# Nanobody substitutions against a putative fungal reductase

The target was a putative NADPH-dependent 1-acyldihydroxyacetone phosphate reductase from leotiomyceta.

Target sequence: MAAKQTVLITGCSTGGIGHALALEFQARGLHVFATARSISKMASLEGLPDVTLLSLDVTSEASIAAAVAAVSEDASTGGKLDYLVNNAGGQTLGPLLDFDLKQARDMFEVNVFGAIAAVQAFAPLLIEAKGFVVNLTSITALMYPPWMGE

Starting nanobody, numbered sequentially along the chain: QVQLVESGGGLVQAGGSLRLSCAASGRTISDFSMGWFRQAQGKEREFVATISGSGGRTYYTNSVKGRFTISRDDATNTVYLQMNSLKPEDTAIYYCAAAEFQSRRLFQSPSLIQYWGQGTQVTVSS

Every structure and binding outcome here was predicted, and nothing was measured.

## S52I, G53F, F101H, R105L

In the binder's CDR2, S52 hydrogen-bonded to target E46 and G53 grazed it. In CDR3, F101 rested on target L54, while R105 formed a salt bridge with target D74 and a hydrogen bond with target S76.

Scoring these substitutions suggested far poorer binding than the starting design, which remained the incumbent. No reliable pose emerged. Isoleucine and leucine cannot make the polar side-chain bonds they replaced, a possible cause.

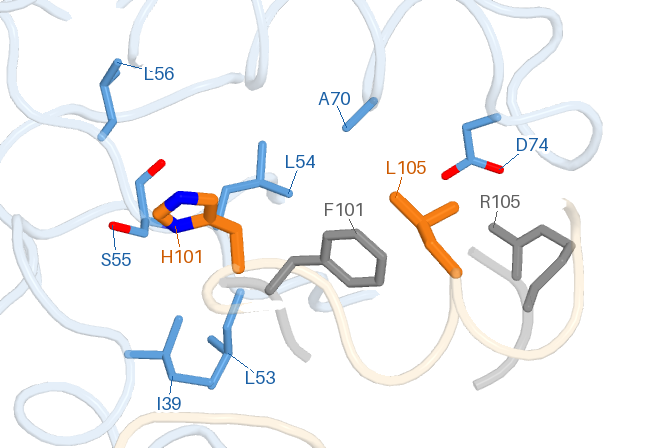
F101H and R105L near target L54 and D74, with old side chains gray, new ones orange and target residues blue. The close-ups each come from a single predicted structure, whose polar contacts are dashed; the discussion ignores those that don't recur across predictions.

## Q102V

Binder Q102, in CDR3, lay against target E46 and L53 and paired backbones with the latter.

Binding was evaluated for Q102V, which was predicted to hurt it severely. The candidate could not be placed confidently and was dropped. The backbone bond does not require glutamine, so the contacts offered no clear explanation.

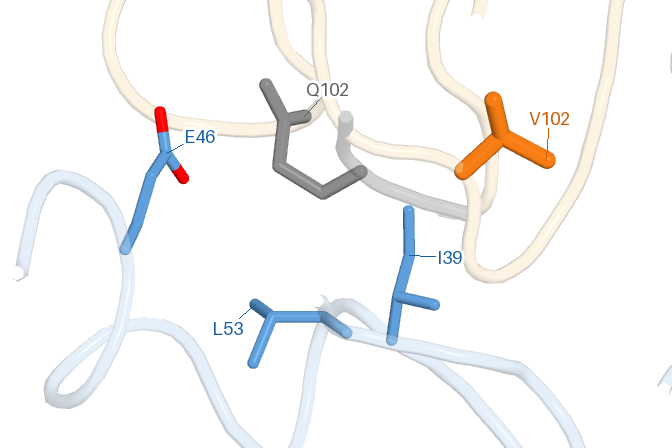
Q102V with target I39, E46 and L53.

## T28S, F101L, Q102V

Binder T28, in CDR1, had no consistent contact. F101 touched target L54, and Q102 touched target E46 and L53.

Once these substitutions were introduced, the modelled interaction weakened sharply and the pose became uncertain. Q102V had done the same alone, so little could be learned about the other two.

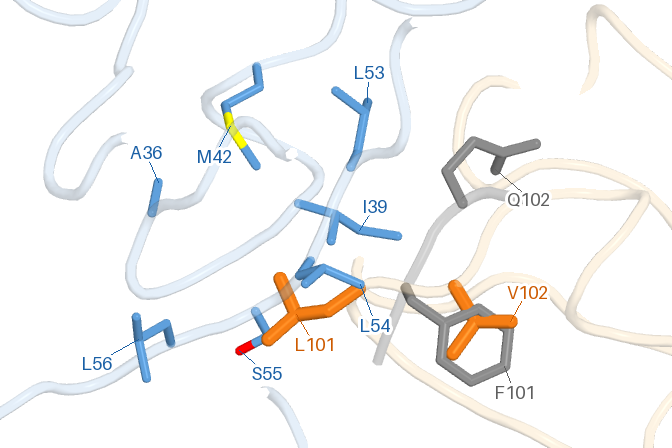
F101L and Q102V near target I39, L53 and L54.

## Q102V, S109K, S111R

Binder Q102 sat against target E46 and L53. Further along CDR3, S109 brushed target E73 and S111 hydrogen-bonded to it.

Next to the incumbent, this candidate was predicted to bind far better, and all three substitutions were carried forward. K109 and R111 both formed salt bridges with target E73, and K109 also bonded to its backbone. V102 kept the earlier contacts and added target I39. Elsewhere, binder G55 gained a backbone bond to target E46, and L106 reached target A70. Since Q102V alone had fared badly, the positive charges around the glutamate probably drove the gain.

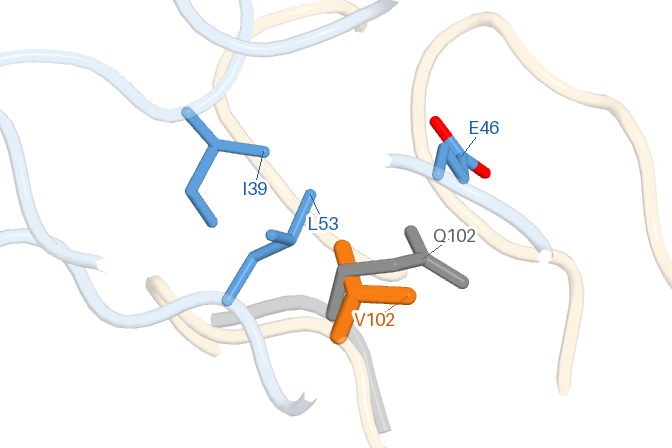
Q102V beside target I39, E46 and L53.

## G53R, G55N, A99Y, S103Y

Binder G53 grazed target E46, to which G55 made a backbone hydrogen bond. In CDR3, A99 and S103 lightly touched target I39 and T52, respectively.

Carrying these substitutions, the nanobody was expected to be a much weaker binder than the incumbent, and no dependable pose was found. Four small residues had grown at once, so crowding was plausible.

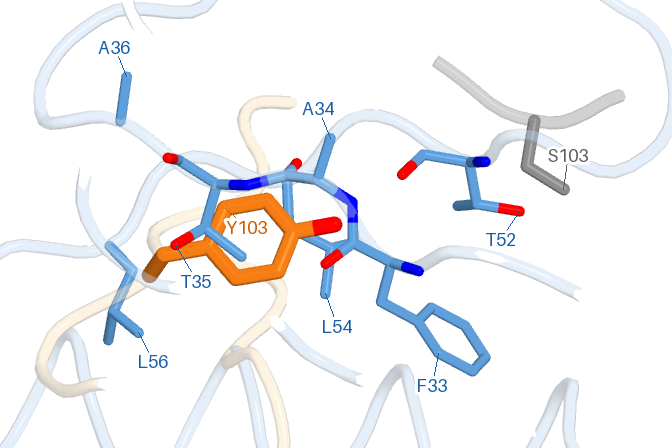
S103Y near target F33, T52 and L54.

## G55R

Binder G55, in CDR2, bonded to target E46 through its backbone.

With G55R, predicted affinity stayed about level, and the incumbent was retained. R55 kept that bond, added one to the backbone of target E46 and packed against the residue, as did binder R57. Binder D31 lost a hydrogen bond to target S40, which may have offset the gains.

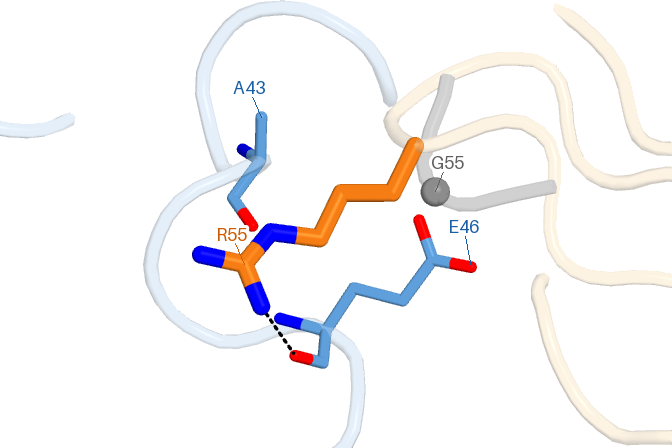
G55R with target A43 and E46.

## D31H, G53R, E100N, F101L

Binder D31, in CDR1, hydrogen-bonded to target S38 and S40, and G53 skimmed target E46. E100 held target S55 through packing and hydrogen bonds, including a backbone pairing, while F101 lay on target L54.

Scoring this candidate suggested far poorer binding, with no trustworthy pose. Replacing two acids that bonded to target serines may have contributed, though neither change was tested alone.

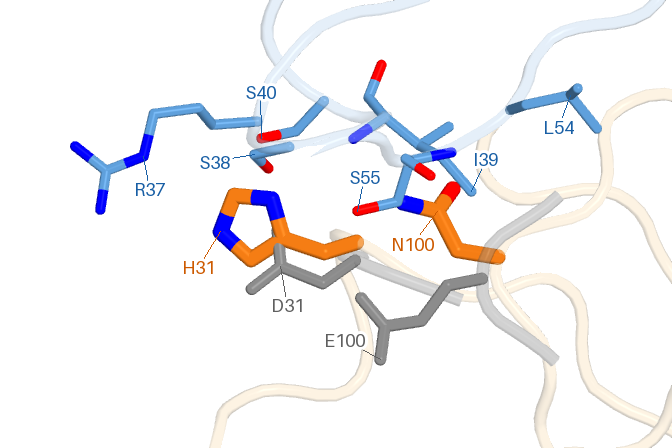
E100N and D31H near target S38, S40 and S55.

## R57S, V102Q, P110A, R111S

Binder R57, in CDR2, leaned on target G47, and V102 touched target I39, E46 and L53. P110 had no steady contact, and R111 was salt-bridged to target E73.

Binding was evaluated for this set, which was predicted neither to help nor to hurt, so the incumbent stayed. S57 and A110 made no lasting contact, Q102 gave up target I39, and S111 only grazed target E73. Binder G55 lost its bond to target E46, and K109 its bond to the backbone of target E73. Of the three substitutions adopted earlier, only K109 remained, hinting that one positive charge near that glutamate could suffice.

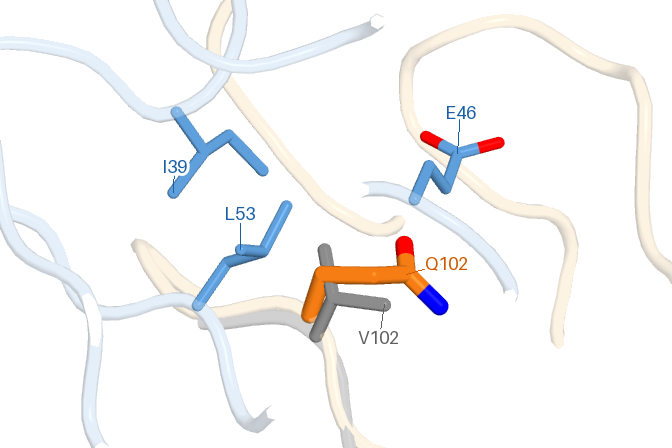
V102Q with target I39, E46 and L53.

## G53S, S54D, L106I, L112W

Binder G53 and S54 both brushed target E46, and S54 also target A43. In CDR3, L106 covered target A70, E73 and D74, while L112 covered target A69, A70 and E73.

Once these substitutions were made, the computed interaction weakened greatly and no pose was convincing. Aspartate may have been repelled by target E46, or the reshaped side chains may have fitted poorly against the helix carrying the target's alanines.

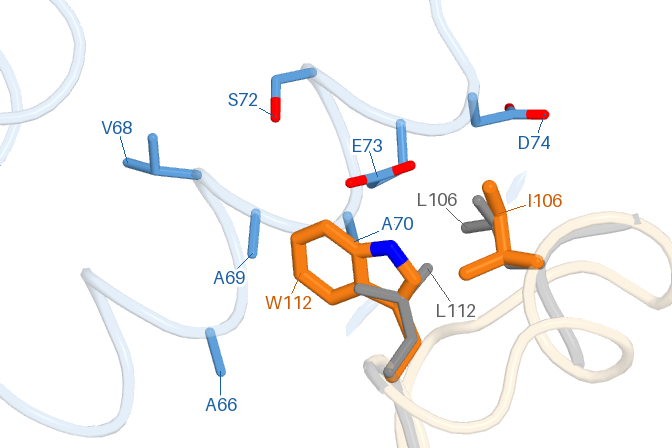
L106I and L112W near target A69, A70, E73 and D74.

## S52N, R57N, V102S

Binder S52 hydrogen-bonded to target E46, R57 rested on target G47, and V102 contacted target I39, E46 and L53.

Next to the incumbent, this candidate was predicted to bind worse and was set aside. N52 kept the hydrogen bond and added packing, while the backbone bond to target E46 shifted from binder G55 to G53. N57 scarcely reached target G47, and S102 held only target L53. Thinner packing at binder position 102 was one possible cause.

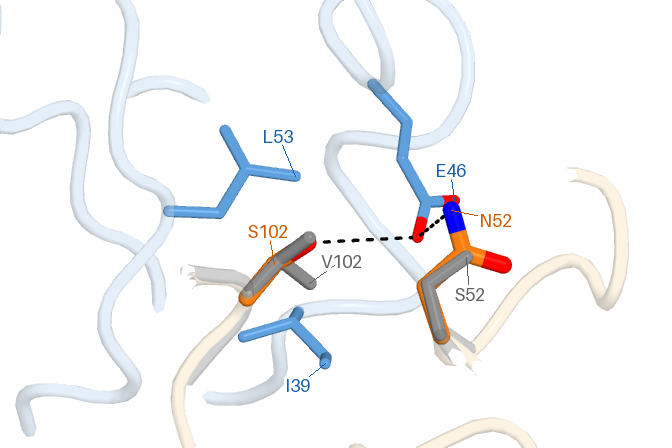
V102S and S52N with target I39, E46 and L53.

## G53P

Binder G53 made only a glancing contact with target E46.

Carrying G53P, the nanobody was predicted to be a stronger binder and became the incumbent. P53 packed against target I39, and binder D31 gained a bond to the backbone of target S40. Binder G55 lost its bond to target E46, E100 lost one to target S55, and V102 left target I39. Proline restricts the backbone and offers a compact nonpolar ring, so it may have both steadied CDR2 and suited the isoleucine.

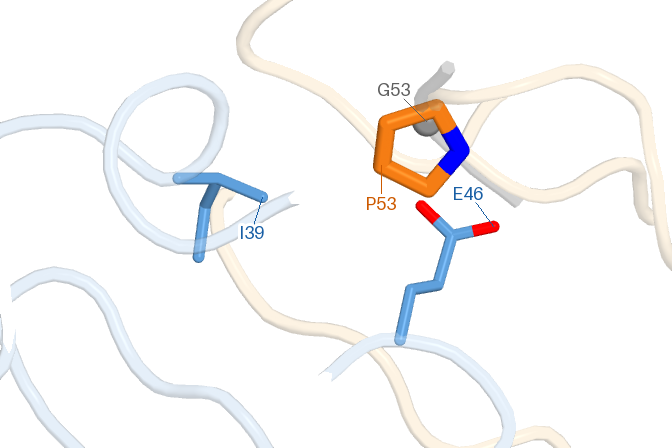
G53P with target I39 and E46.

## S54T

Binder S54 hydrogen-bonded to target E46 through both its backbone and its side chain.

With S54T, affinity was expected to stay about the same, and the substitution was not kept. T54 preserved both bonds and packed against target A43 and E46, while binder E100 regained its bond to target S55. Keeping the hydroxyl seemed to matter more than adding a methyl group.

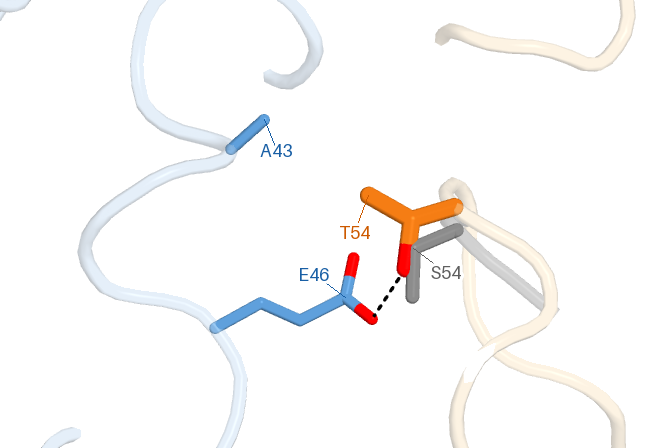
S54T with target A43 and E46.

## D31T, R111L, L112I

Binder D31 bonded to the side chain and backbone of target S40. R111 packed and formed a salt bridge with target E73, and L112 lay on target A69 and E73.

Scoring these substitutions suggested much poorer binding, and the pose was unresolved. Losing R111 had been tolerated in an earlier set, so suspicion fell on the other two changes or on placing leucine beside a charged residue.

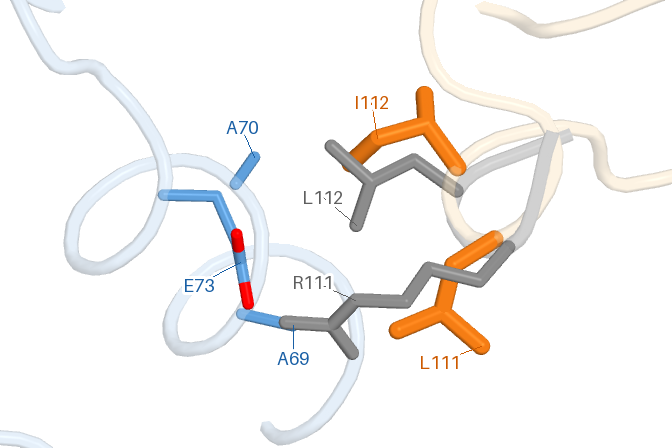
L112I and R111L near target A69, A70 and E73.

## S30A, R57E, R105M, L112F

Binder S30, in CDR1, skimmed target S40. R57 and R105 packed against and hydrogen-bonded to target G47 and S76, respectively, and L112 touched target A69 and E73.

Binding was evaluated for this combination, which was predicted to hurt it badly and left no credible pose. Methionine could not reproduce the arginine's hydrogen bond, and phenylalanine may have been too bulky, but their effects were inseparable.

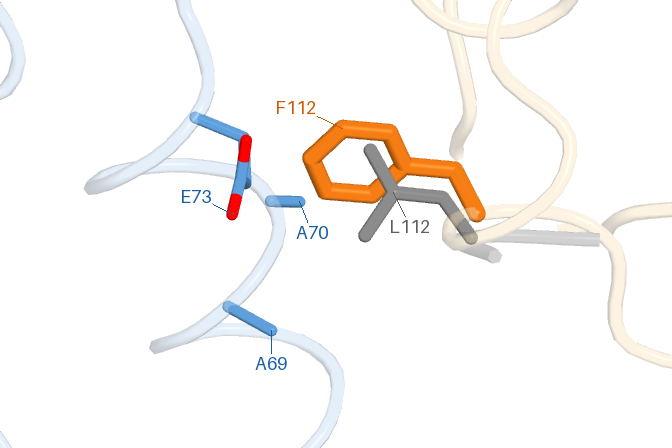
L112F near target A69, A70 and E73.

## E100D, F101T, L106P, K109R

Binder E100 paired backbones with target S55, and F101 rested on target L54. L106 covered target A70, E73 and D74, while K109 held target E73 by a salt bridge and a bond to its backbone.

Once these substitutions were introduced, the predicted interaction weakened drastically, with no well-defined pose. Charges were preserved, so the likelier causes were lost packing or a CDR3 distorted by proline.

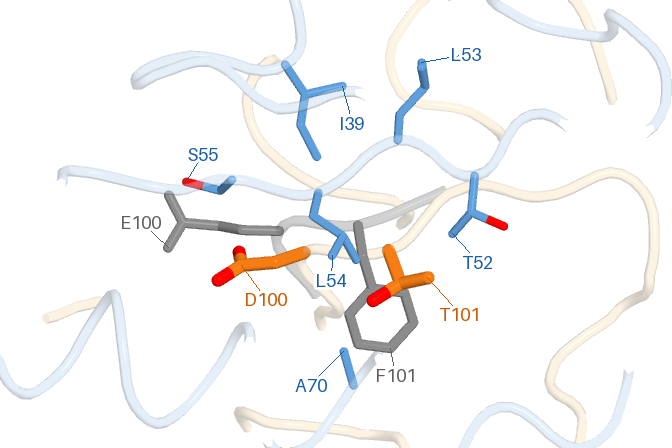
E100D and F101T near target L53, L54 and S55.

## S52N

Binder S52 hydrogen-bonded to target E46.

Next to the incumbent, the S52N candidate was predicted to bind about equally well and was not adopted. N52 kept the bond, and binder P53 gained packing on target E46. An amide apparently served as well as a hydroxyl, suggesting that the earlier decline with S52N came from R57N or V102S.

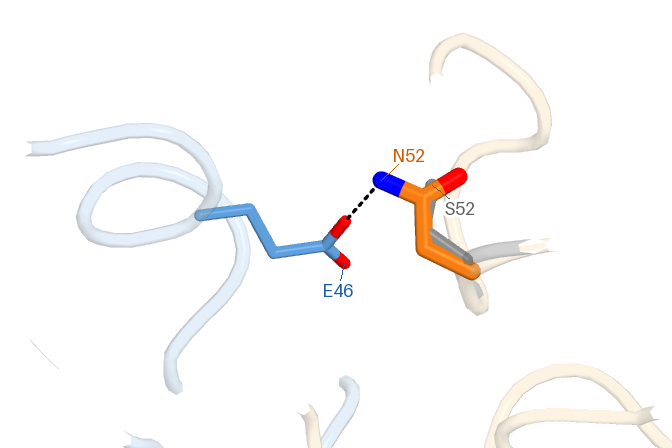
S52N with target E46.

## G55R, R57D, F101L, P110A

Binder G55 and P110 had no steady contacts. R57 lay on target G47 and bonded to its backbone, and F101 packed against target L54.

Carrying these substitutions, the nanobody was predicted to be a stronger binder, and all four were kept. R55 packed on target E46 and G47 and made a backbone bond to the glutamate. D57 put a like charge near that same residue, L101 only brushed target I39, L53 and L54, and A110 made no steady contact.

Binder D31 gained a bond to the backbone of target I39, S54 settled on target A43, and P53 moved from target I39 to E46. Binder K109 lost its bond to the backbone of target E73. A better-seated CDR2 may have outweighed the repulsion, but G55R alone had been neutral before P53 was present, and no single substitution could be credited.

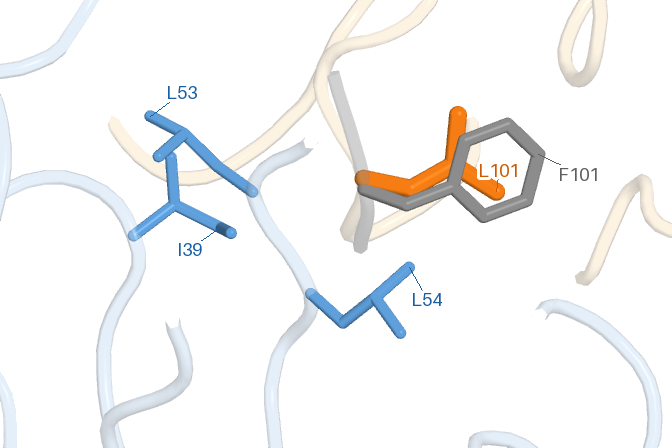
F101L with target I39, L53 and L54.

## S52T, S54D, S103T

Binder S52 and S54 both hydrogen-bonded to target E46, with S54 also resting on target A43. S103 grazed target T52.

With these substitutions, predicted affinity fell steeply and no secure pose remained, so the incumbent stood. Aspartate at binder position 54 replaced a hydrogen-bond donor with a negative charge beside the glutamate. This was a likely cause, although S54D was never tested alone.

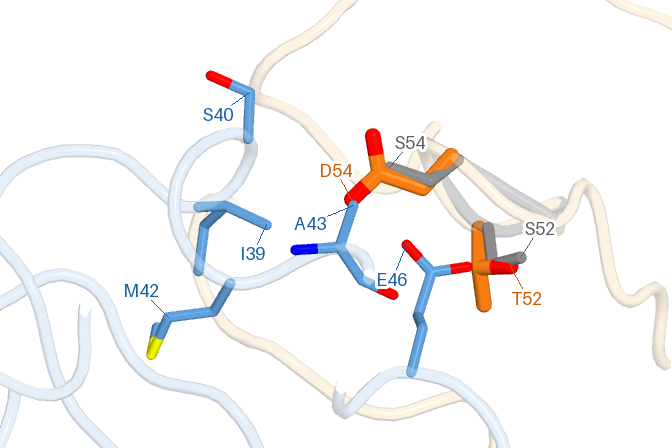
S54D and S52T near target A43 and E46.

## The final design and what the target favors

The best design carried G53P, G55R, R57D, F101L, Q102V, S109K, P110A and S111R. Its modelled interface was confident, and it was predicted to bind far better than the start.

Final sequence: QVQLVESGGGLVQAGGSLRLSCAASGRTISDFSMGWFRQAQGKEREFVATISPSRGDTYYTNSVKGRFTISRDDATNTVYLQMNSLKPEDTAIYYCAAAELVSRRLFQKARLIQYWGQGTQVTVSS

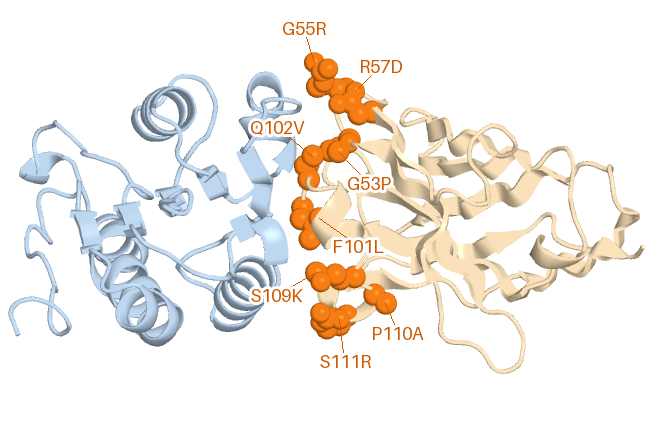
The final complex, with the target pale blue, the binder pale orange and side chains that differ from the start as orange spheres.

The predictions favored engaging two target glutamates in different ways. Target E46 suited small hydrogen-bond donors in CDR2: serine or asparagine at binder position 52, and serine or threonine at 54, with proline between them. Target E73 suited positive charge from binder positions 109 and 111, though the latter appeared dispensable.

Binder positions 100 and 102 paired backbones with the target strand at S55 and L53. Glutamine or valine served at 102, but valine did so only alongside K109 and R111. Binder D31 supplied hydrogen bonds around target S40, R105 met target D74 and S76, and L106 and L112 gave nonpolar cover to the helix around target A70.

The predictions argued against aspartate at binder position 54, bulky residues at 53, and replacing D31, E100, R105, L106 or L112. Each of those changes came with others, so they remained cautions rather than isolated effects.